# Shaping a minibinder for a Prevotella DUF7448 protein

A tryptophan, the only one in the target sequence, sits near the end of the chain and belongs to a site that mixes aromatic rings, prolines and charged side chains. The target is a DUF7448 domain-containing protein from Prevotella, possibly a single domain of it, and the binder has 93 residues. All structures and effects described here are computed, not measured.

Target sequence: MRYENLKITEIGDEYIILENDDKEKLMVSSYHSTDCCEYHYLDFSAVKDMIEDDMLFCIDTEDPMSFFCKVEDFGIRLLPTNNHPISVPGYGSNNGYYNSHIDLIVEDMRFHKEILKIDASECQNIKWR

Starting binder: MIIREWKNGNLILEIEQEGKNVLAYVNYKSPDGKIYRLPVLEIYYDKKTGKLKVYKLELKAFKDKKELEKIIEEALKFYKENEKEILEIFKKL

Modelled complex:
């Protein structure tokens, strides 16, 4: 499944929404199954500082690494097709009792369908307590 | 792949090419080794203007914002010392 010419249209704390002229609408977010007293996430709000109006993205389920790359102990970088990358830092706080797992999730919002789930657990700065 | 690297104490300035994407960035390595590679500046070439764009990365992981500000000031100085060479490399790519 290939989604072309996507623009970021909404930026939340832990998600972004991308849309194109073909009415395709995708949400990119991070997921961590939460236990009490710990958190692990990607901070998509950082996109606001680097985004430019002409940036376009492609999401290809057969080549997901064309959309982003992993940066160990920091986060991910989103890869526009026509512009410089955008950094999305990851953060975690854990006392050693809980897993530190993060999934990067891409959801097709028109059909409420998960189209990608990628392990991004290495893509965070973890504060071990 | 890293195609050029400069070092200055706890700071490492690198130009990296991954497929069609080329970026420069400054990584910080803390003296105690708890932070071994943390990007604090990212530098991109804007082909439309022929100029470099520099982004400071706001890092929520730092407890002491004054320490982060000092690291960023040092990183900016290190970048400025190499700015002409970085621009020349980007223009050839």
């Amino acid at each position: 499944m290939r989604y072309e010419n996507l623009k970021i249209t909404e930026i939340g704390d832990e998600y972004i929404i991308l849309e194109n002229d073909d009415k395709e609408k995708l949400m990119v977010s991070s997921y961590h199954s939460t236990d009490c007293c710990e958190y692990h996430y990607l901070d998509f709000s950082a996109v606001k500082d680097m985004i430019e109006d002409d940036m376009l993205f492609c999401i290809d389920t057969e080549d997901p690494m064309s959309f982003f790359c992993k940066v160990e102990d920091f986060g991910i970088r989103l890869l526009p097709t026509n512009n410089h990358p955008i950094s999305v830092p990851g953060y975690g706080s854990n006392n050693g009792y809980y897993n530190s797992h993060i999934d990067l999730i891409v959801e097709d919002m028109r059909f409420h369908k998960e189209i990608l789930k990628i392990d991004a657990s290495e893509c965070q700065n973890i504060k071990w307590r | 792949m890293i195609i050029r690297e400069w070092k200055n104490g706890n700071l490492i300035l690198e130009i990296e090419q991954e497929g069609k994407n080329v970026l420069a960035y400054v990584n910080y390595k803390s003296p105690d080794g708890k932070i071994y590679r943390l990007p604090v500046l990212e530098i991109y070439y804007d082909k439309k203007t022929g100029k470099l764009k520099v982004y400071k990365l706001e890092l929520k992981a730092f407890k002491d914002k004054k320490e982060l500000e000092k690291i960023i000031e040092e990183a900016l100085k290190f970048y400025k010392e190499n700015e002409k060479e970085i621009l020349e490399i980007f223009k050839k790519l």

The starting binder lays strands against target M50, R77, H84 and P85, while a loop reaches target D43, F74 and Y91. Each mutant is made from the best binder so far, called the template, and compared with it. Residues belong to the binder unless marked as the target's.

## L23->M/A61->E

L23->M/A61->E is predicted to improve binding greatly. On its strand, M23 trades leucine's contact with target R77 for packing against target P85. In the loop, A61 touches only target Y91, whereas E61 also lies against target Y39 and Y41 and hydrogen-bonds to them, as suits a carboxylate among tyrosines. Y44 loses its hydrogen bond to the target P85 backbone. Neither change can be credited alone, and both enter the template.

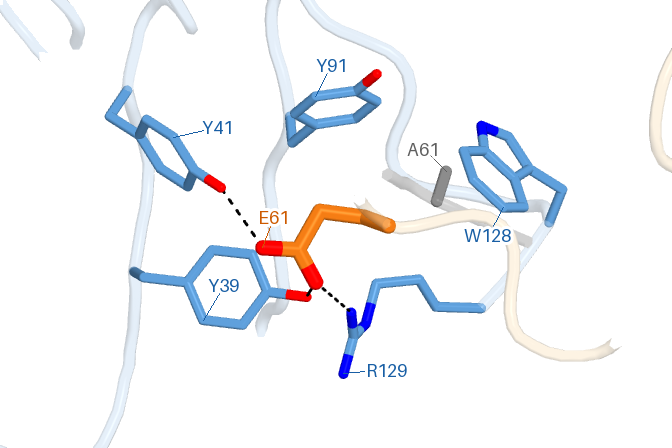
A61->E near target Y39, Y41 and Y91, with the old binder overlaid on the new pose: old side chain gray, new orange, target residues blue. The close-ups each come from a single predicted structure, whose polar contacts are dashed; a bond that most other predictions lack is treated as absent in the text.

## K63->A

The predicted verdict on K63->A is that binding stays about the same. This loop lysine only grazes target W128 and R129, and alanine makes no lasting contact, so there seems little to lose. Y55 also slips off target D49. The template keeps K63.

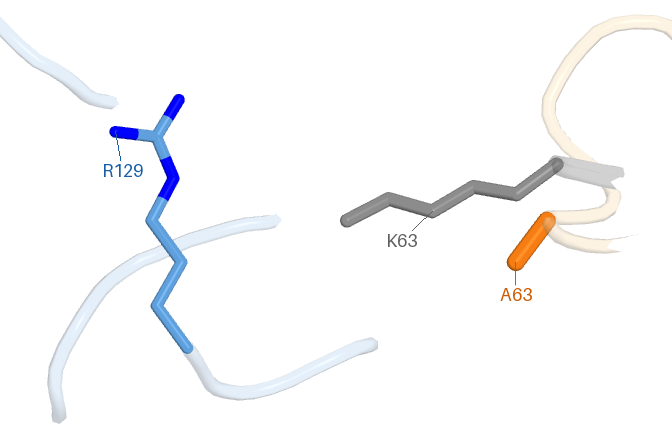
K63->A beside target R129.

## K53->I/L59->I

Given K53->I/L59->I, the model expects greatly diminished binding. Isoleucine at strand position 53 cannot keep lysine's salt bridge to target E52. In the loop, L59 rests on target P89, while I59 only brushes target F74 and Y91. Lost charge pairing, poorer packing or both may be responsible, and the template stands.

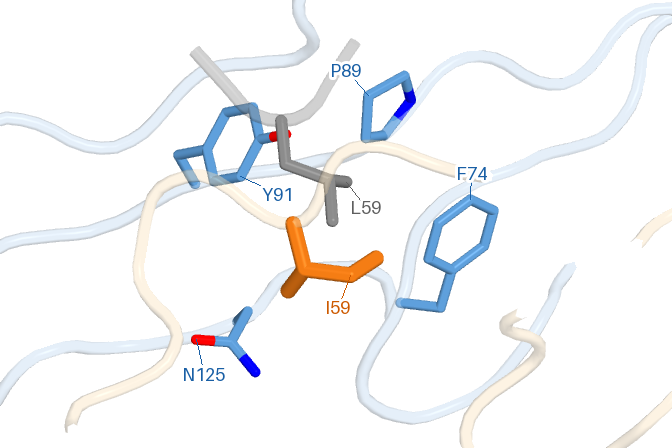
L59->I among target F74, P89 and Y91.

## F62->I

Built from the template, the F62->I mutant is predicted to be much the weaker binder. It cannot be placed reliably on the target. Since F62 merely skims target W128, the contacts do not explain the loss. The ring, which may support the binder's own loop, is retained.

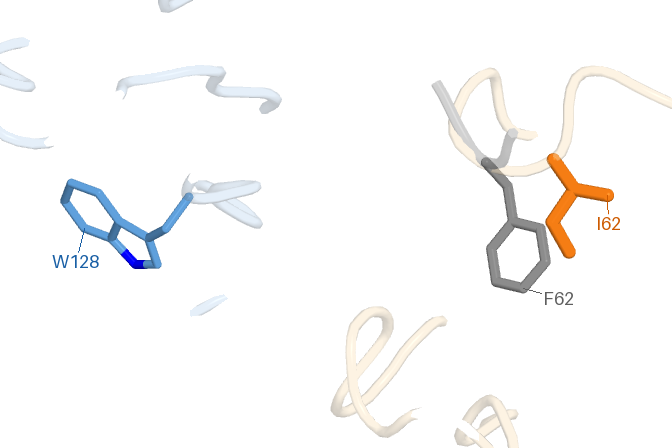
F62->I beside target W128.

## E42->Q/E61->G

E42->Q/E61->G is predicted to impair binding severely, and no dependable arrangement of the complex emerges. In the template, strand residue E42 forms a salt bridge with target R77 and a hydrogen bond with target S87. Glutamine removes that charge, while glycine removes the side chain that reaches target Y39 and Y41. Either could matter, and both glutamates stay.

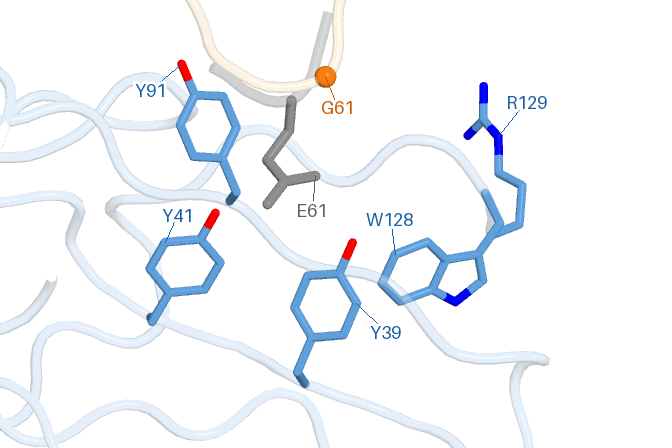
E61->G near target Y39, Y41 and Y91.

## Y44->S

For Y44->S, the computed verdict is improved binding. The strand tyrosine covers target M50, H84 and P85, of which serine keeps only H84. Elsewhere, E16 replaces E42 as the salt-bridge partner of target R77, and N21 gains packing against target L79 and a hydrogen bond to the target P80 backbone. The smaller side chain may let neighbouring strands settle closer to the target. S44 joins the template.

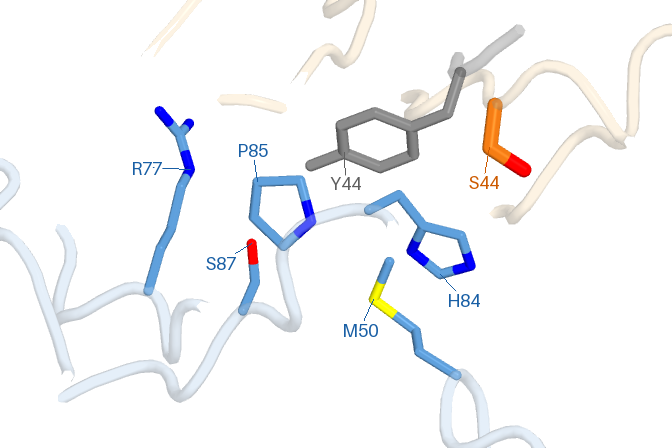
Y44->S near target M50, H84 and P85.

## L59->V

With L59->V, the model expects far weaker binding and finds no convincing placement. In this template, L59 touches target F74 and Y91 only lightly. Both valine and the earlier isoleucine branch next to the backbone, a shape this loop may tolerate poorly. Leucine stays.

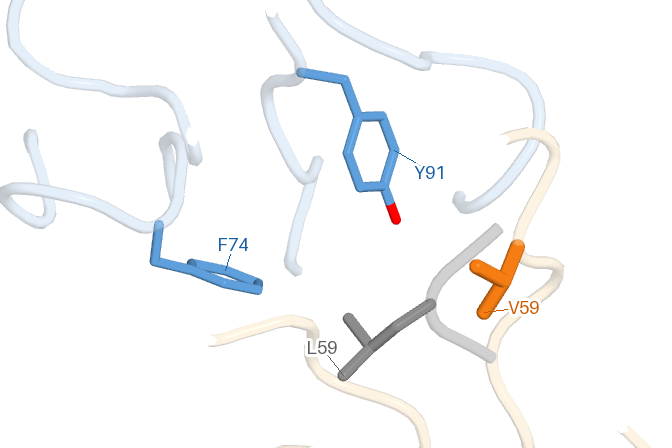
L59->V beside target F74 and Y91.

## K60->N

The K60->N mutant is modelled as a much weaker binder than the template. Its loop backbone still hydrogen-bonds to target Y91, but the short, neutral asparagine loses the salt bridge to target D43 and the packing against both residues. Lysine's charge and reach therefore appear important, and it is kept.

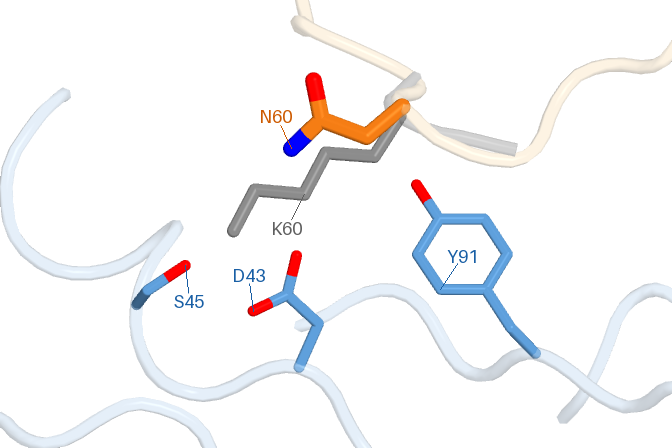
K60->N near target D43, S45 and Y91.

## E42->K/E61->L

E42->K/E61->L is expected to weaken binding sharply, and the mutant's position on the target is uncertain. Lysine reverses the charge where E42 now lies against target M50 and hydrogen-bonds to target S87. Leucine cannot reproduce the hydrogen bonds from E61 to target Y39 and Y41. The effects cannot be separated, and neither change is kept.

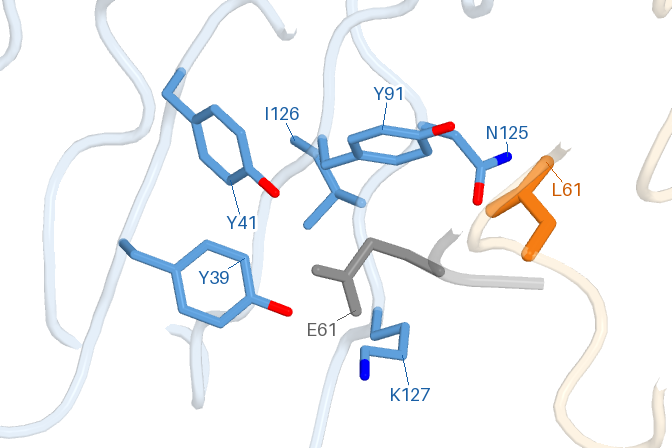
E61->L, overlaid on the template's pose, near target Y39, Y41 and Y91.

## N21->K/S44->P

The predicted verdict on N21->K/S44->P is much worse binding, with no trustworthy bound structure. In the template, N21 packs against target L79 and P85 and hydrogen-bonds to the backbone of target P80 and N83, while S44 touches target H84. Lysine may fit that target loop poorly, and proline may distort the binder's strand. Both are discarded.

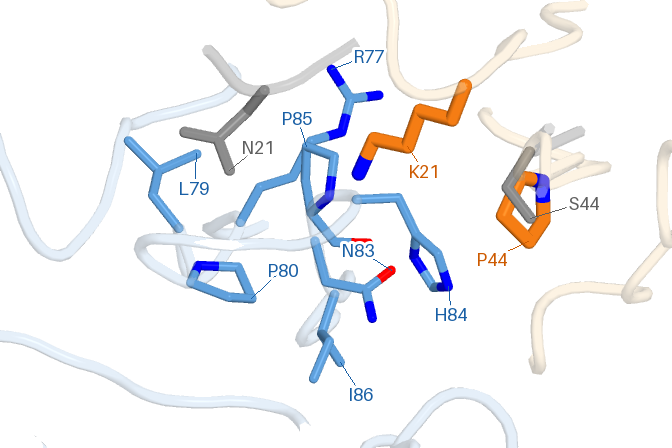
N21->K/S44->P, overlaid on the template's pose, near target L79, P80, N83, H84 and P85.

## Y25->F

Given Y25->F, the model expects binding to fall steeply. The ring on this strand still lies against target R77, but without its hydroxyl it cannot hydrogen-bond there. N21 also loses its bonds to the target backbone, and M23 shifts from target H84 toward target R77. The hydroxyl may help align this whole region, and Y25 remains.

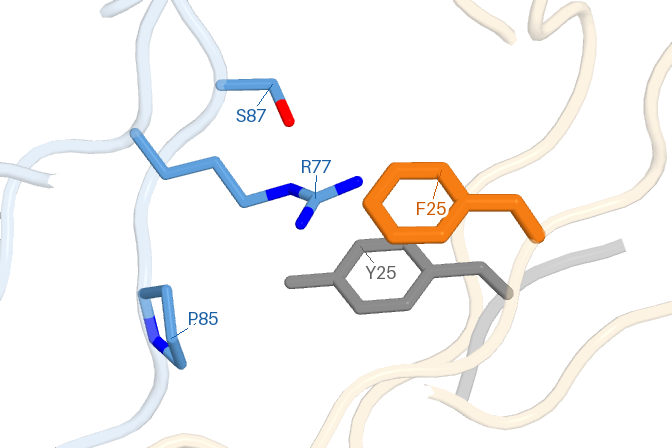
Y25->F near target R77, P85 and S87.

## Y55->H/E61->D

Compared with the template, the Y55->H/E61->D mutant is predicted to be the stronger binder. On its strand, H55 keeps tyrosine's packing against target D49 and M50 but gives up the hydrogen bonds to target E52 and H84. The shorter D61 retains the hydrogen bond to target Y39 and packing against target Y91, while losing target Y41.

These losses do not explain the gain, which may arise elsewhere: K20 now meets target N82, L59 settles against target F74, and E58 no longer sits close to the like charge of target D49. Both changes enter the template, their separate contributions unknown.

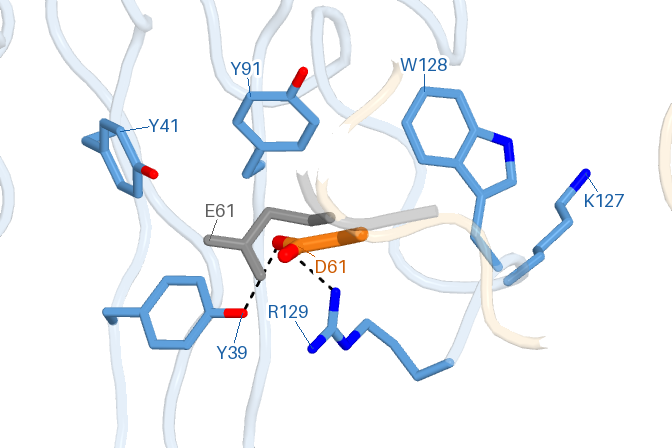
E61->D near target Y39, Y41 and Y91.

## M23->T/I35->M

M23->T/I35->M is predicted to impair binding greatly. M23 spans target H84 and P85, whereas threonine reaches only the proline, and nearby K20 and N21 lose contacts with the same target loop. Loop position 35 has no persistent target contact before or after. This points toward position 23 without proving it, and the template is unchanged.

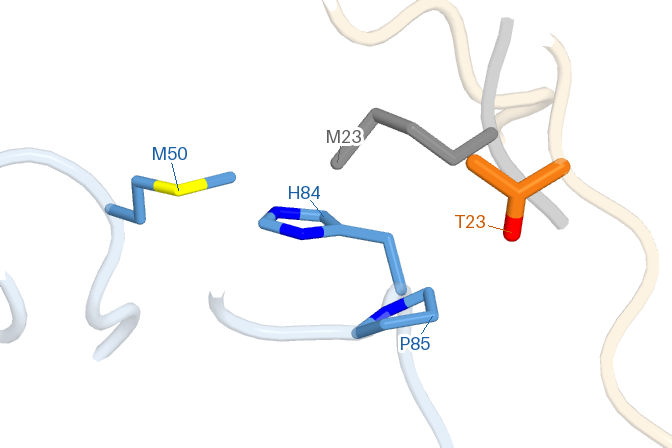
M23->T near target M50, H84 and P85.

## L38->N

For L38->N, the computed verdict is far poorer binding. Asparagine on this strand still touches target F74, as leucine does, but L59 loses that ring, K20 leaves target N82 and H55 leaves target D49. A polar amide is probably an inferior partner for the nonpolar ring, even when contact persists. L38 stays.

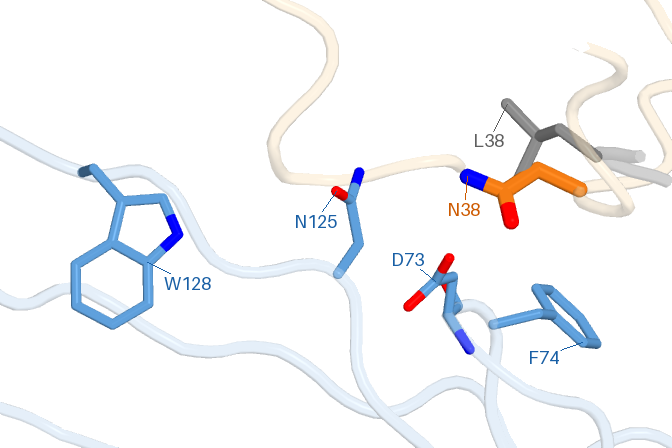
L38->N near target D73, F74 and N125.

## L57->W/F62->D

With L57->W/F62->D, the model expects diminished binding. In the loop, W57 keeps leucine's contact with target F74 and adds target S87 and P89, but D61 loses its packing against target Y91. Position 62 has no stable target contact in either form. The extra bulk, or the loss of the F62 ring, may disturb the loop. Neither change is adopted.

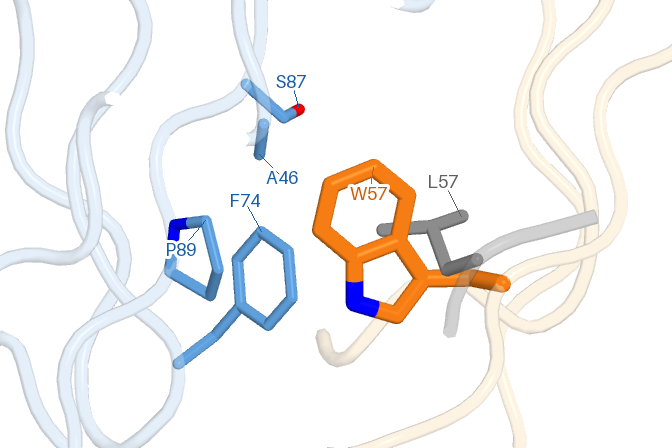
L57->W near target F74, S87 and P89.

## L38->Q/H55->Y

The L38->Q/H55->Y mutant is computed to be much the weaker binder. Glutamine scarcely reaches target F74, and L59 loses it too. Tyrosine restores hydrogen bonds to target E52 and H84, but E58 again approaches target D49. The result fits a preference for nonpolar packing at position 38, although Y55 may contribute. The template keeps L38 and H55.

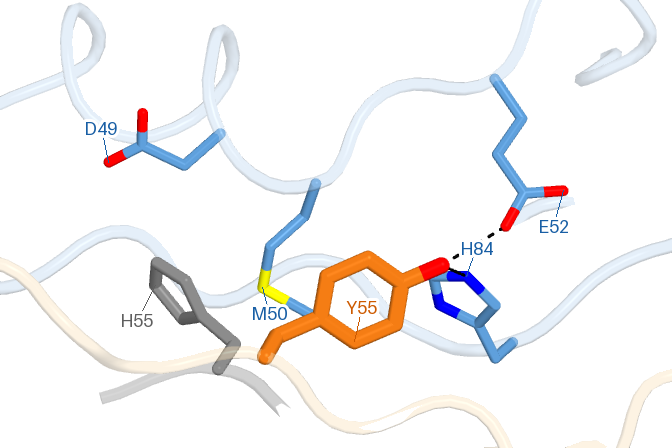
H55->Y among target D49, M50, E52 and H84.

## M23->F/K60->H

M23->F/K60->H is predicted to damage binding badly, leaving no reliable complex to inspect. A rigid ring may fit target H84 and P85 less well than flexible methionine. Histidine, shorter than lysine and mostly neutral, is unlikely to preserve the salt bridge to target D43. Both changes are dropped.

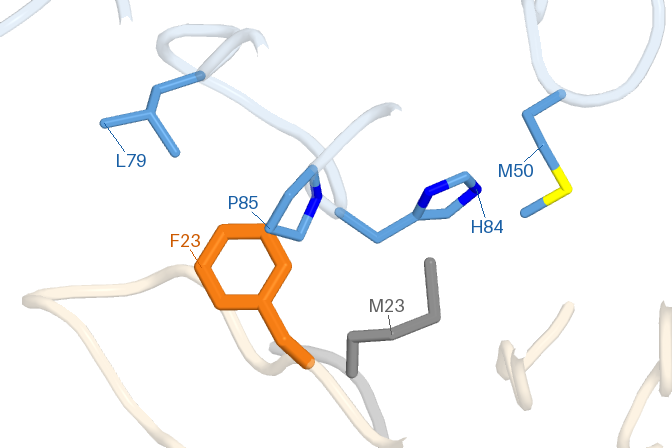
M23->F, overlaid on the template's pose, near target L79, H84 and P85.

## D61->G/K63->M

The predicted verdict on D61->G/K63->M is worse binding. Glycine loses the hydrogen bond to target Y39 and only grazes target Y91, while M63 loses lysine's faint contact with target W128 and R129. New packing of F62 against target F74, Y91 and N125 apparently fails to compensate. Since K63->A changes little, glycine is the likelier cause. The template stands.

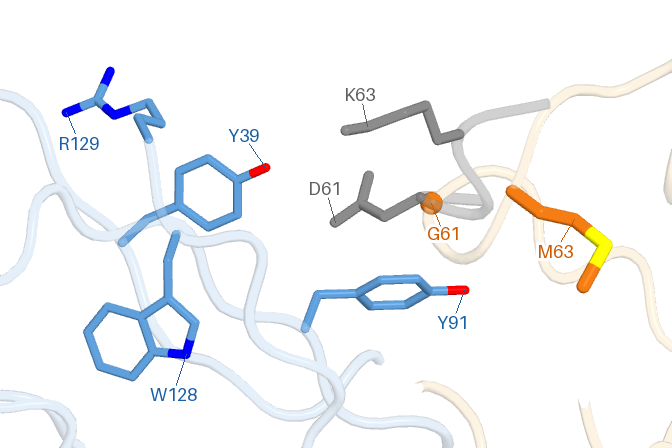
D61->G/K63->M near target Y39, Y91, W128 and R129.

## The resulting binder: L23->M/Y44->S/Y55->H/A61->D

The best design carries these four changes. It is predicted to bind far better than the starting binder, and its interface is modelled with confidence.

Final binder: MIIREWKNGNLILEIEQEGKNVMAYVNYKSPDGKIYRLPVLEISYDKKTGKLKVHKLELKDFKDKKELEKIIEEALKFYKENEKEILEIFKKL

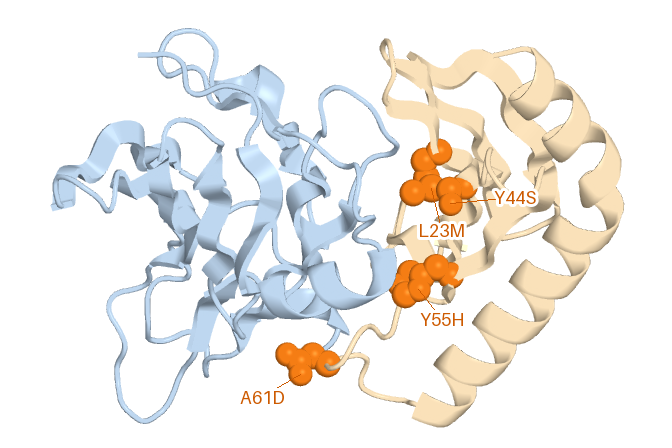
The final complex, with the target pale blue, the binder pale orange and side chains that differ from the start as orange spheres.

## What this target wants from a binder

The predictions favor nonpolar packing around target F74, supplied by L38, P39, L57 and L59. In the binder's loop, they favor lysine at 60 for target D43 and Y91, and an acidic side chain at 61 to hydrogen-bond with target Y39, although position 61 is only ever changed alongside another.

Along the target loop from L79 to P85, the preferred combination is an amide at 21, flexible methionine at 23 and small serine at 44. Target R77 takes the hydroxyl of Y25 and the charge of E16. The best design also pairs E42 with target S87, K53 with target E52, and H55 with target D49 and M50.

The predictions disfavor polar amides at 38, branching next to the backbone at 59, and loss of the hydroxyl at 25 or the lysine at 60. They also favor keeping F62 despite its scant contact with the target. Evidence against proline at 44, tryptophan at 57 and glycine at 61 is less direct, because it comes from paired changes.